# Substitutions in a minibinder against an archaeal Lrp/AsnC family transcriptional regulator

Target sequence: MPEAFILFKTQPSHEREVYSALDSHSNVAELHVLYGEYDLLARVTAKDSKELTSYLMQDFRQIEGVRDTQTLIAVDY

Starting minibinder, 77 residues: GRRLELRFDGRSIVFDDDGVPASAAPSSTGEALAALILIERIYPSRERRRRAIRRLIAYAEANGGSPRAIAFLRRNL

Here is the predicted structure of the unmutated complex.
Amino acid sequence: MPEAFILFKTQPSHEREVYSALDSHSNVAELHVLYGEYDLLARVTAKDSKELTSYLMQDFRQIEGVRDTQTLIAVDY
Amino acid sequence: GRRLELRFDGRSIVFDDDGVPASAAPSSTGEALAALILIERIYPSRERRRRAIRRLIAYAEANGGSPRAIAFLRRNL
Repeated sequence: MPEAFILFKTQPSHEREVYSALDSHSNVAELHVLYGEYDLLARVTAKDSKELTSYLMQDFRQIEGVRDTQTLIAVDY
Repeated sequence: GRRLELRFDGRSIVFDDDGVPASAAPSSTGEALAALILIERIYPSRERRRRAIRRLIAYAEANGGSPRAIAFLRRNL
């Protein structure tokens, strides 16, 4: 099952809203609050690589209050 | 043996039985946390997980890794 770690920078005053949207998202398996450059880390899973890279990444960027994302792809051999 | 790879922008951190052959040091606590989550998945014993974390710390110290990421990893030994 493909997975990625997505780091989020949130707009000021939108941190709770973004957290709520991610916490309720069925593809988010883990959600962590961070300190420093990024505000949140989500571990995201999908049924295939196309869903992960083509649909979910765009969905996460479109969440109200998200300023920026960085994606780290996990590969299991 | 099981091998897990965390990829970002053409660089990667690789976790397997042969060690930590990292081509990237974590640049943030978020990246360090992602690495830690994967270490806990691939290494079955606390001893091996600690060894992997120590190797990642050593690599990060030698290769300009984030001091905050290194401190975070140390807190998880």

The site on the regulator consisted mainly of β-strands. The binder's first strand formed backbone hydrogen bonds with target I73, V75 and Y77. Its first helix lay across a largely hydrophobic surface that included target F5, L41 and L72, with the charged E3 and R43 nearby. All structures and outcomes described here are predictions, with no measured affinities behind them. Each trial was compared with the parent, the best design up to that point.

## Trial 1: E5W

E5W ranked far worse than the starting design and was discarded. Binder E5, in the first strand, had paired with the backbone of target V75 while hydrogen-bonding to and resting against target Y77. With tryptophan, the binder could not be placed reliably, possibly because the bulky indole did not fit beside the paired strands.

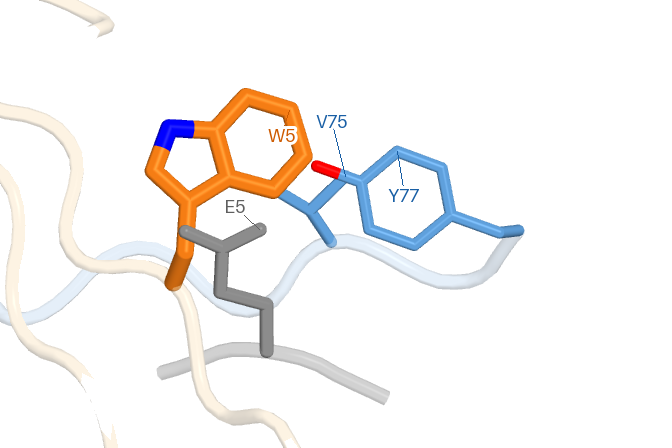
E5W overlaid on the parent's pose, with the old side chain in gray, the new one in orange and target V75 and Y77 in blue. These views use one predicted model apiece and draw its polar contacts as dashes; the text follows the consensus of the predictions, so the two can differ.

## Trial 2: L6F

L6F was predicted to be strongly deleterious and was not kept. Binder L6 had extended from the first strand to pack against target F5 and L72, and the variant had no dependable binding mode. Phenylalanine is also hydrophobic, so its larger, rigid ring was the likelier problem.

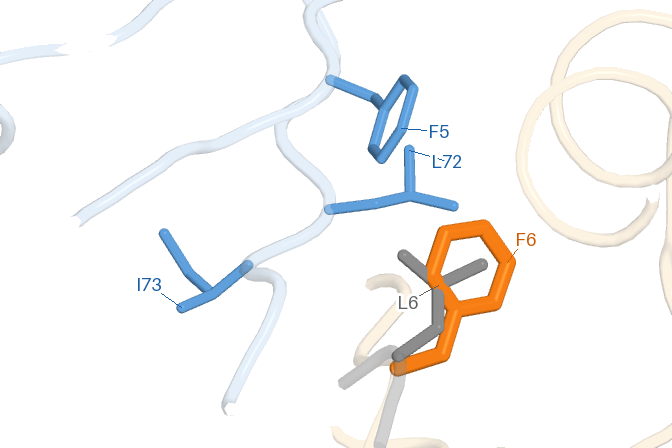
L6F overlaid on the parent's pose, with target F5, L72 and I73.

## Trial 3: E31Q

Predicted affinity increased with E31Q, which entered the parent. In the binder's first helix, Q31 retained the glutamate's packing against target L72 and added a hydrogen bond to target Q70. An amide can donate a hydrogen bond and carries no charge, which probably suited this border of the hydrophobic surface.

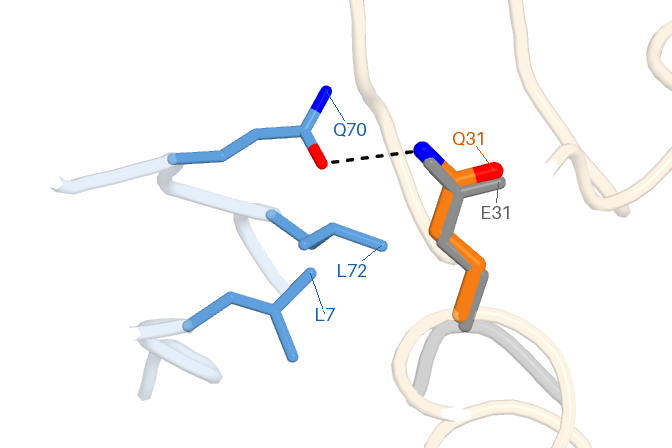
E31Q with target L7, Q70 and L72.

## Trial 4: L6I

L6I ranked far below the parent, so leucine stayed. No credible complex replaced the one in which binder L6 met target F5 and L72. Isoleucine matches leucine in size but branches nearer the backbone. Together with L6F, this suggested that the position depended on shape as well as hydrophobicity.

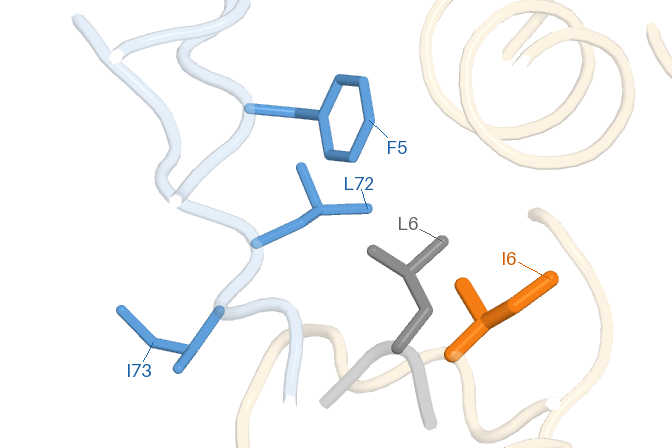
L6I superimposed on the parent's pose, beside target F5, L72 and I73.

## Trial 5: S28N

S28N was expected to enhance affinity and was carried forward. Binder S28, in the loop before the first helix, had only grazed target L7, whereas N28 lay against target Y38. The longer side chain may have reached an aromatic surface in the target loop that serine could not.

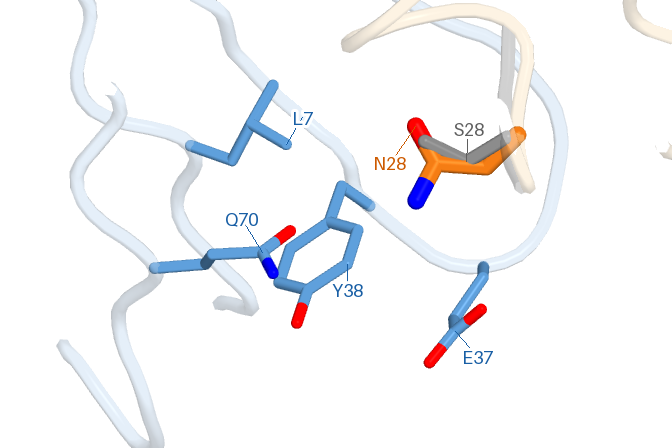
S28N with target L7, E37, Y38 and Q70.

## Trial 6: F8Y, I37V and R68H

Together, F8Y, I37V and R68H decreased predicted affinity, and none was retained. Binder Y8 in the first strand still contacted target L72, and V37 in the first helix still contacted target F5. In the third helix, H68 lost the arginine's marginal contact with target Y35 and G36. An added hydroxyl or a smaller aliphatic group could have impaired packing, but no single substitution could be blamed.

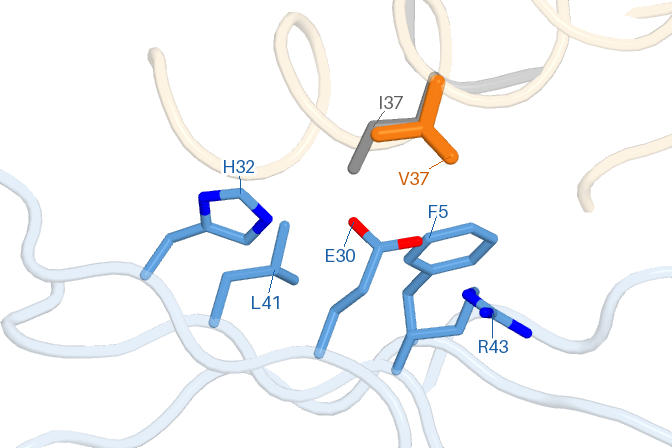
I37V with target F5, E30, H32, L41 and R43.

## Trial 7: R3F and L4R

The pair R3F and L4R ranked better and became the parent. In the first strand, binder R3 had made backbone and packing contacts with target Y77, and L4 had rested on target D76. Both new residues merely brushed target V75 and D76. The salt bridge from binder R2 to target D76 and the hydrogen bond from binder R7 to target Y77 also disappeared. These losses did not explain the improvement.

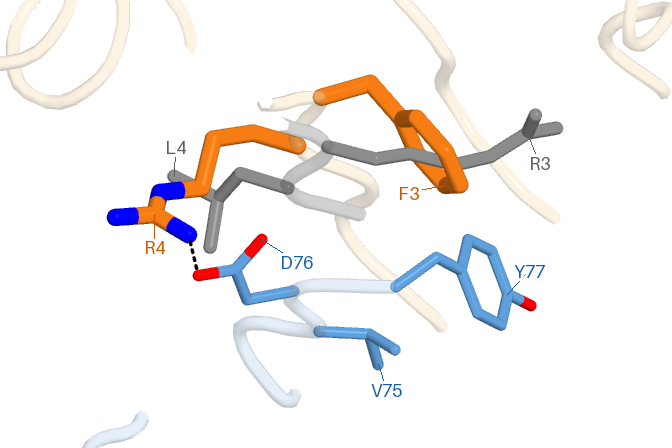
R3F and L4R with target V75, D76 and Y77.

## Trial 8: L38N and E40R

Predicted affinity fell sharply with L38N and E40R, both in the first helix, and the parent was unchanged. Binder N38 contacted target F5 as leucine had, and position 40 had no persistent target contact before or after. A polar amide against the ring or the charge reversal might have been costly, but this trial did not separate them.

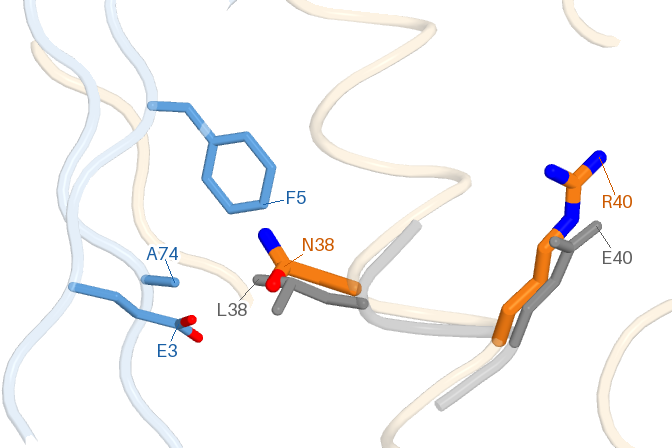
L38N and E40R with target E3, F5 and A74.

## Trial 9: E5Y, G30I and Q31Y

The combination of E5Y, G30I and Q31Y ranked far worse and was dropped. In the parent, binder E5 had engaged target V75 and Y77, G30 had skimmed target L7, L34 and L41, and Q31 had contacted target Q70 and L72. The variant's placement was uncertain. Enlarging three interface residues at once may have crowded the site.

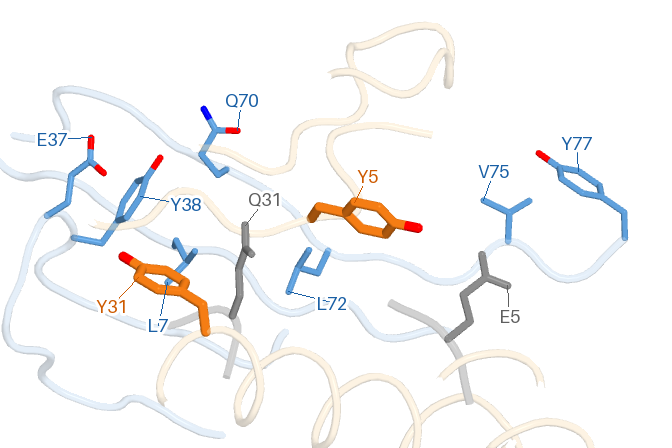
Q31Y and E5Y with target L7, E37, Y38, Q70, L72, V75 and Y77.

## Trial 10: G30M

G30M alone was expected to reduce affinity greatly, and glycine was kept. The light contact of binder G30 with target L7, L34 and L41 gave way to an unreliable model of the complex. The absence of a side chain probably let the first helix approach these leucines closely.

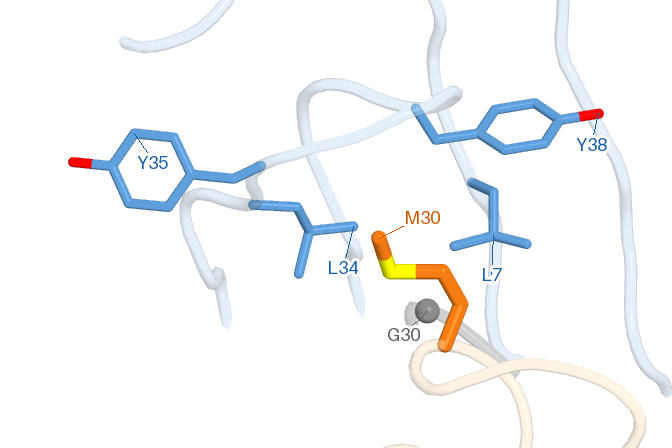
G30M with target L7, L34, Y35 and Y38.

## Trial 11: L38N

By itself, L38N was predicted to be highly deleterious and was rejected. Binder L38 had packed against target F5, and the variant found no well-defined position on the target. Asparagine was therefore poorly tolerated in this parent even without E40R, perhaps because this background relied on the leucine's hydrophobic contact.

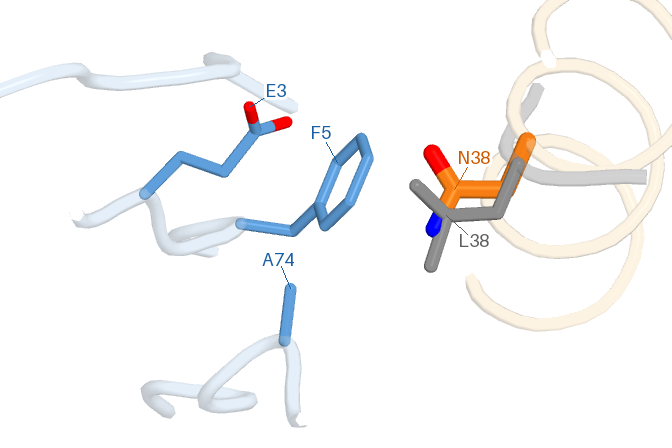
L38N overlaid on the parent's pose, with target E3, F5 and A74.

## Trial 12: F3R, P21T and L38N

F3R, P21T and L38N together increased predicted affinity, and all three were carried forward. Where binder F3 had made only glancing contacts, the restored R3 regained backbone pairing and packing with target Y77. Binder R4 gained a salt bridge to target E3, and binder R7 recovered its hydrogen bond to target Y77. Position 21, in the third strand, still had no stable target contact, while N38 took over the contact with target F5.

The firmer network along the first strand may have offset the asparagine's cost. The result did not show that L38N itself helped.

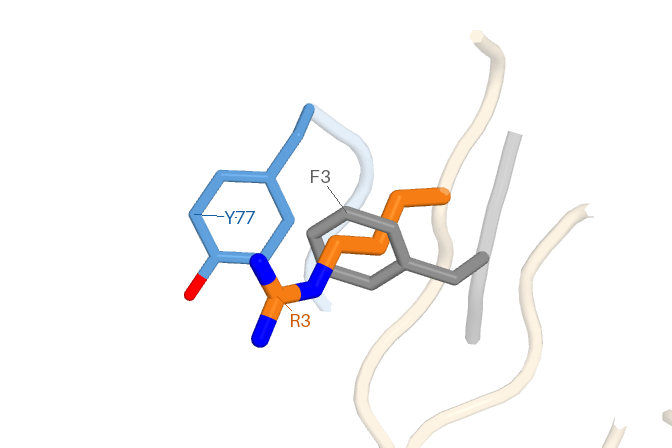
F3R with target Y77.

## Trial 13: R4I and T29S

R4I with T29S ranked much worse and was set aside. Binder R4 had formed salt bridges with target E3 and D76 and packed against A74, whereas I4 only rested on D76. Binder R2 regained its salt bridge to target D76, without rescuing the design. In the first helix, S29 preserved the threonine's hydrogen bond to the backbone of target Y35. Losing the positive charge between two acidic residues was the likelier cause, although R4I was not tested alone.

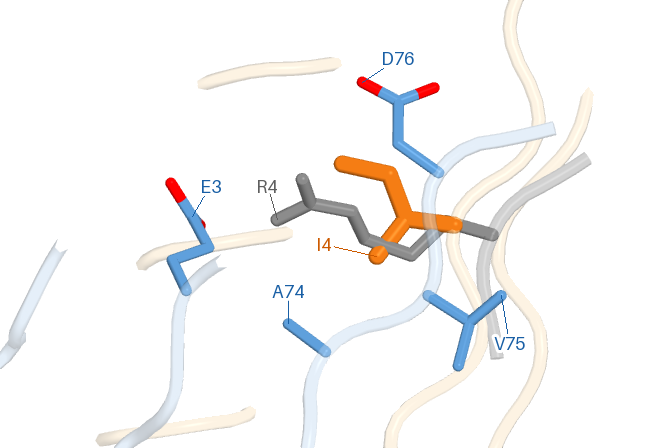
R4I with target E3, A74, V75 and D76.

## Trial 14: R7I

R7I caused a large decrease in predicted affinity and was not adopted. Binder R7 had paired with the backbone of target I73, lain against V75 and hydrogen-bonded to Y77. The variant yielded no trustworthy complex. Although isoleucine generally favors strands, it lacks arginine's reach and polar tip, which may have mattered here.

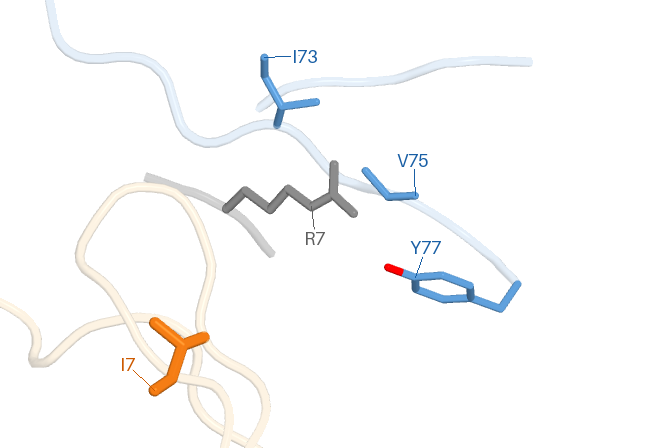
R7I superimposed on the parent's pose, with target I73, V75 and Y77.

## Trial 15: I42F

I42F was predicted to be beneficial and joined the parent. Neither residue at this first-helix position made lasting contact with the target. Binder R41 gained packing against target R43, while binder E5 lost packing against target Y77. The effect was presumably indirect, perhaps through a shift in how the helix sat.

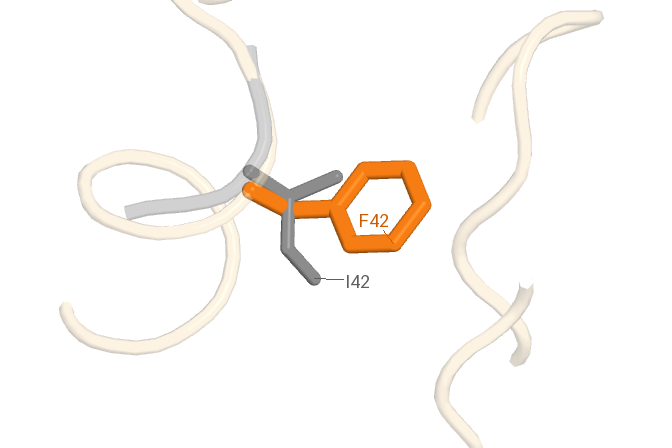
I42F, with no target residue close enough to be drawn.

## Trial 16: R41Y

R41Y ranked worse, and arginine was retained. In the first helix, binder R41 had formed a salt bridge with target E3 and packed against the like-charged target R43. Y41 only grazed target D76. The lost contacts apparently outweighed any relief from charge repulsion.

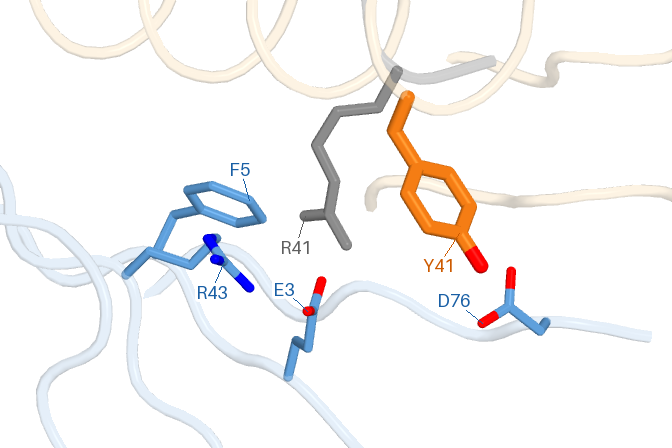
R41Y with target E3, F5, R43 and D76.

## The design with L4R, P21T, S28N, E31Q, L38N and I42F

The best design came from trial 15. It ranked far better than the start, and its interface was predicted with confidence.

Final sequence: GRRRELRFDGRSIVFDDDGVTASAAPSNTGQALAALINIERFYPSRERRRRAIRRLIAYAEANGGSPRAIAFLRRNL

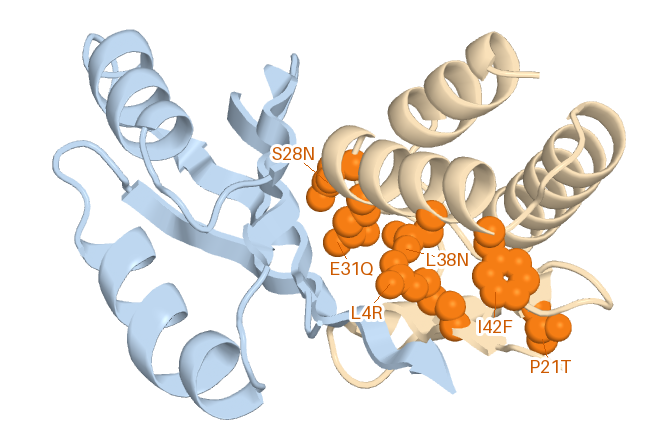
The final complex, with the target in pale blue, the binder in pale orange and side chains that differ from the start as orange spheres.

## What the predictions favored

The predictions favored a binder strand paired with target I73, V75 and Y77 through binder R7, E5 and R3. Along it, binder R4 bridged the acidic target E3 and D76, and leucine at position 6 fitted against target F5, L72 and A74. Hydrophobic binder residues F8, L33, A34 and I37 covered the surface around target F5, L41 and L72. Polar residues suited the edges: binder N28 against target Y38, T29 at the backbone of target Y35, Q31 at target Q70 and R41 at target E3.

The predictions disfavored bulky residues at binder positions 5 and 30, phenylalanine or isoleucine at 6, and variants that replaced the arginines at 4, 7 or 41 with uncharged side chains. Asparagine at 38 was tolerated only alongside F3R and P21T, so it should not be assumed to transfer to other backgrounds.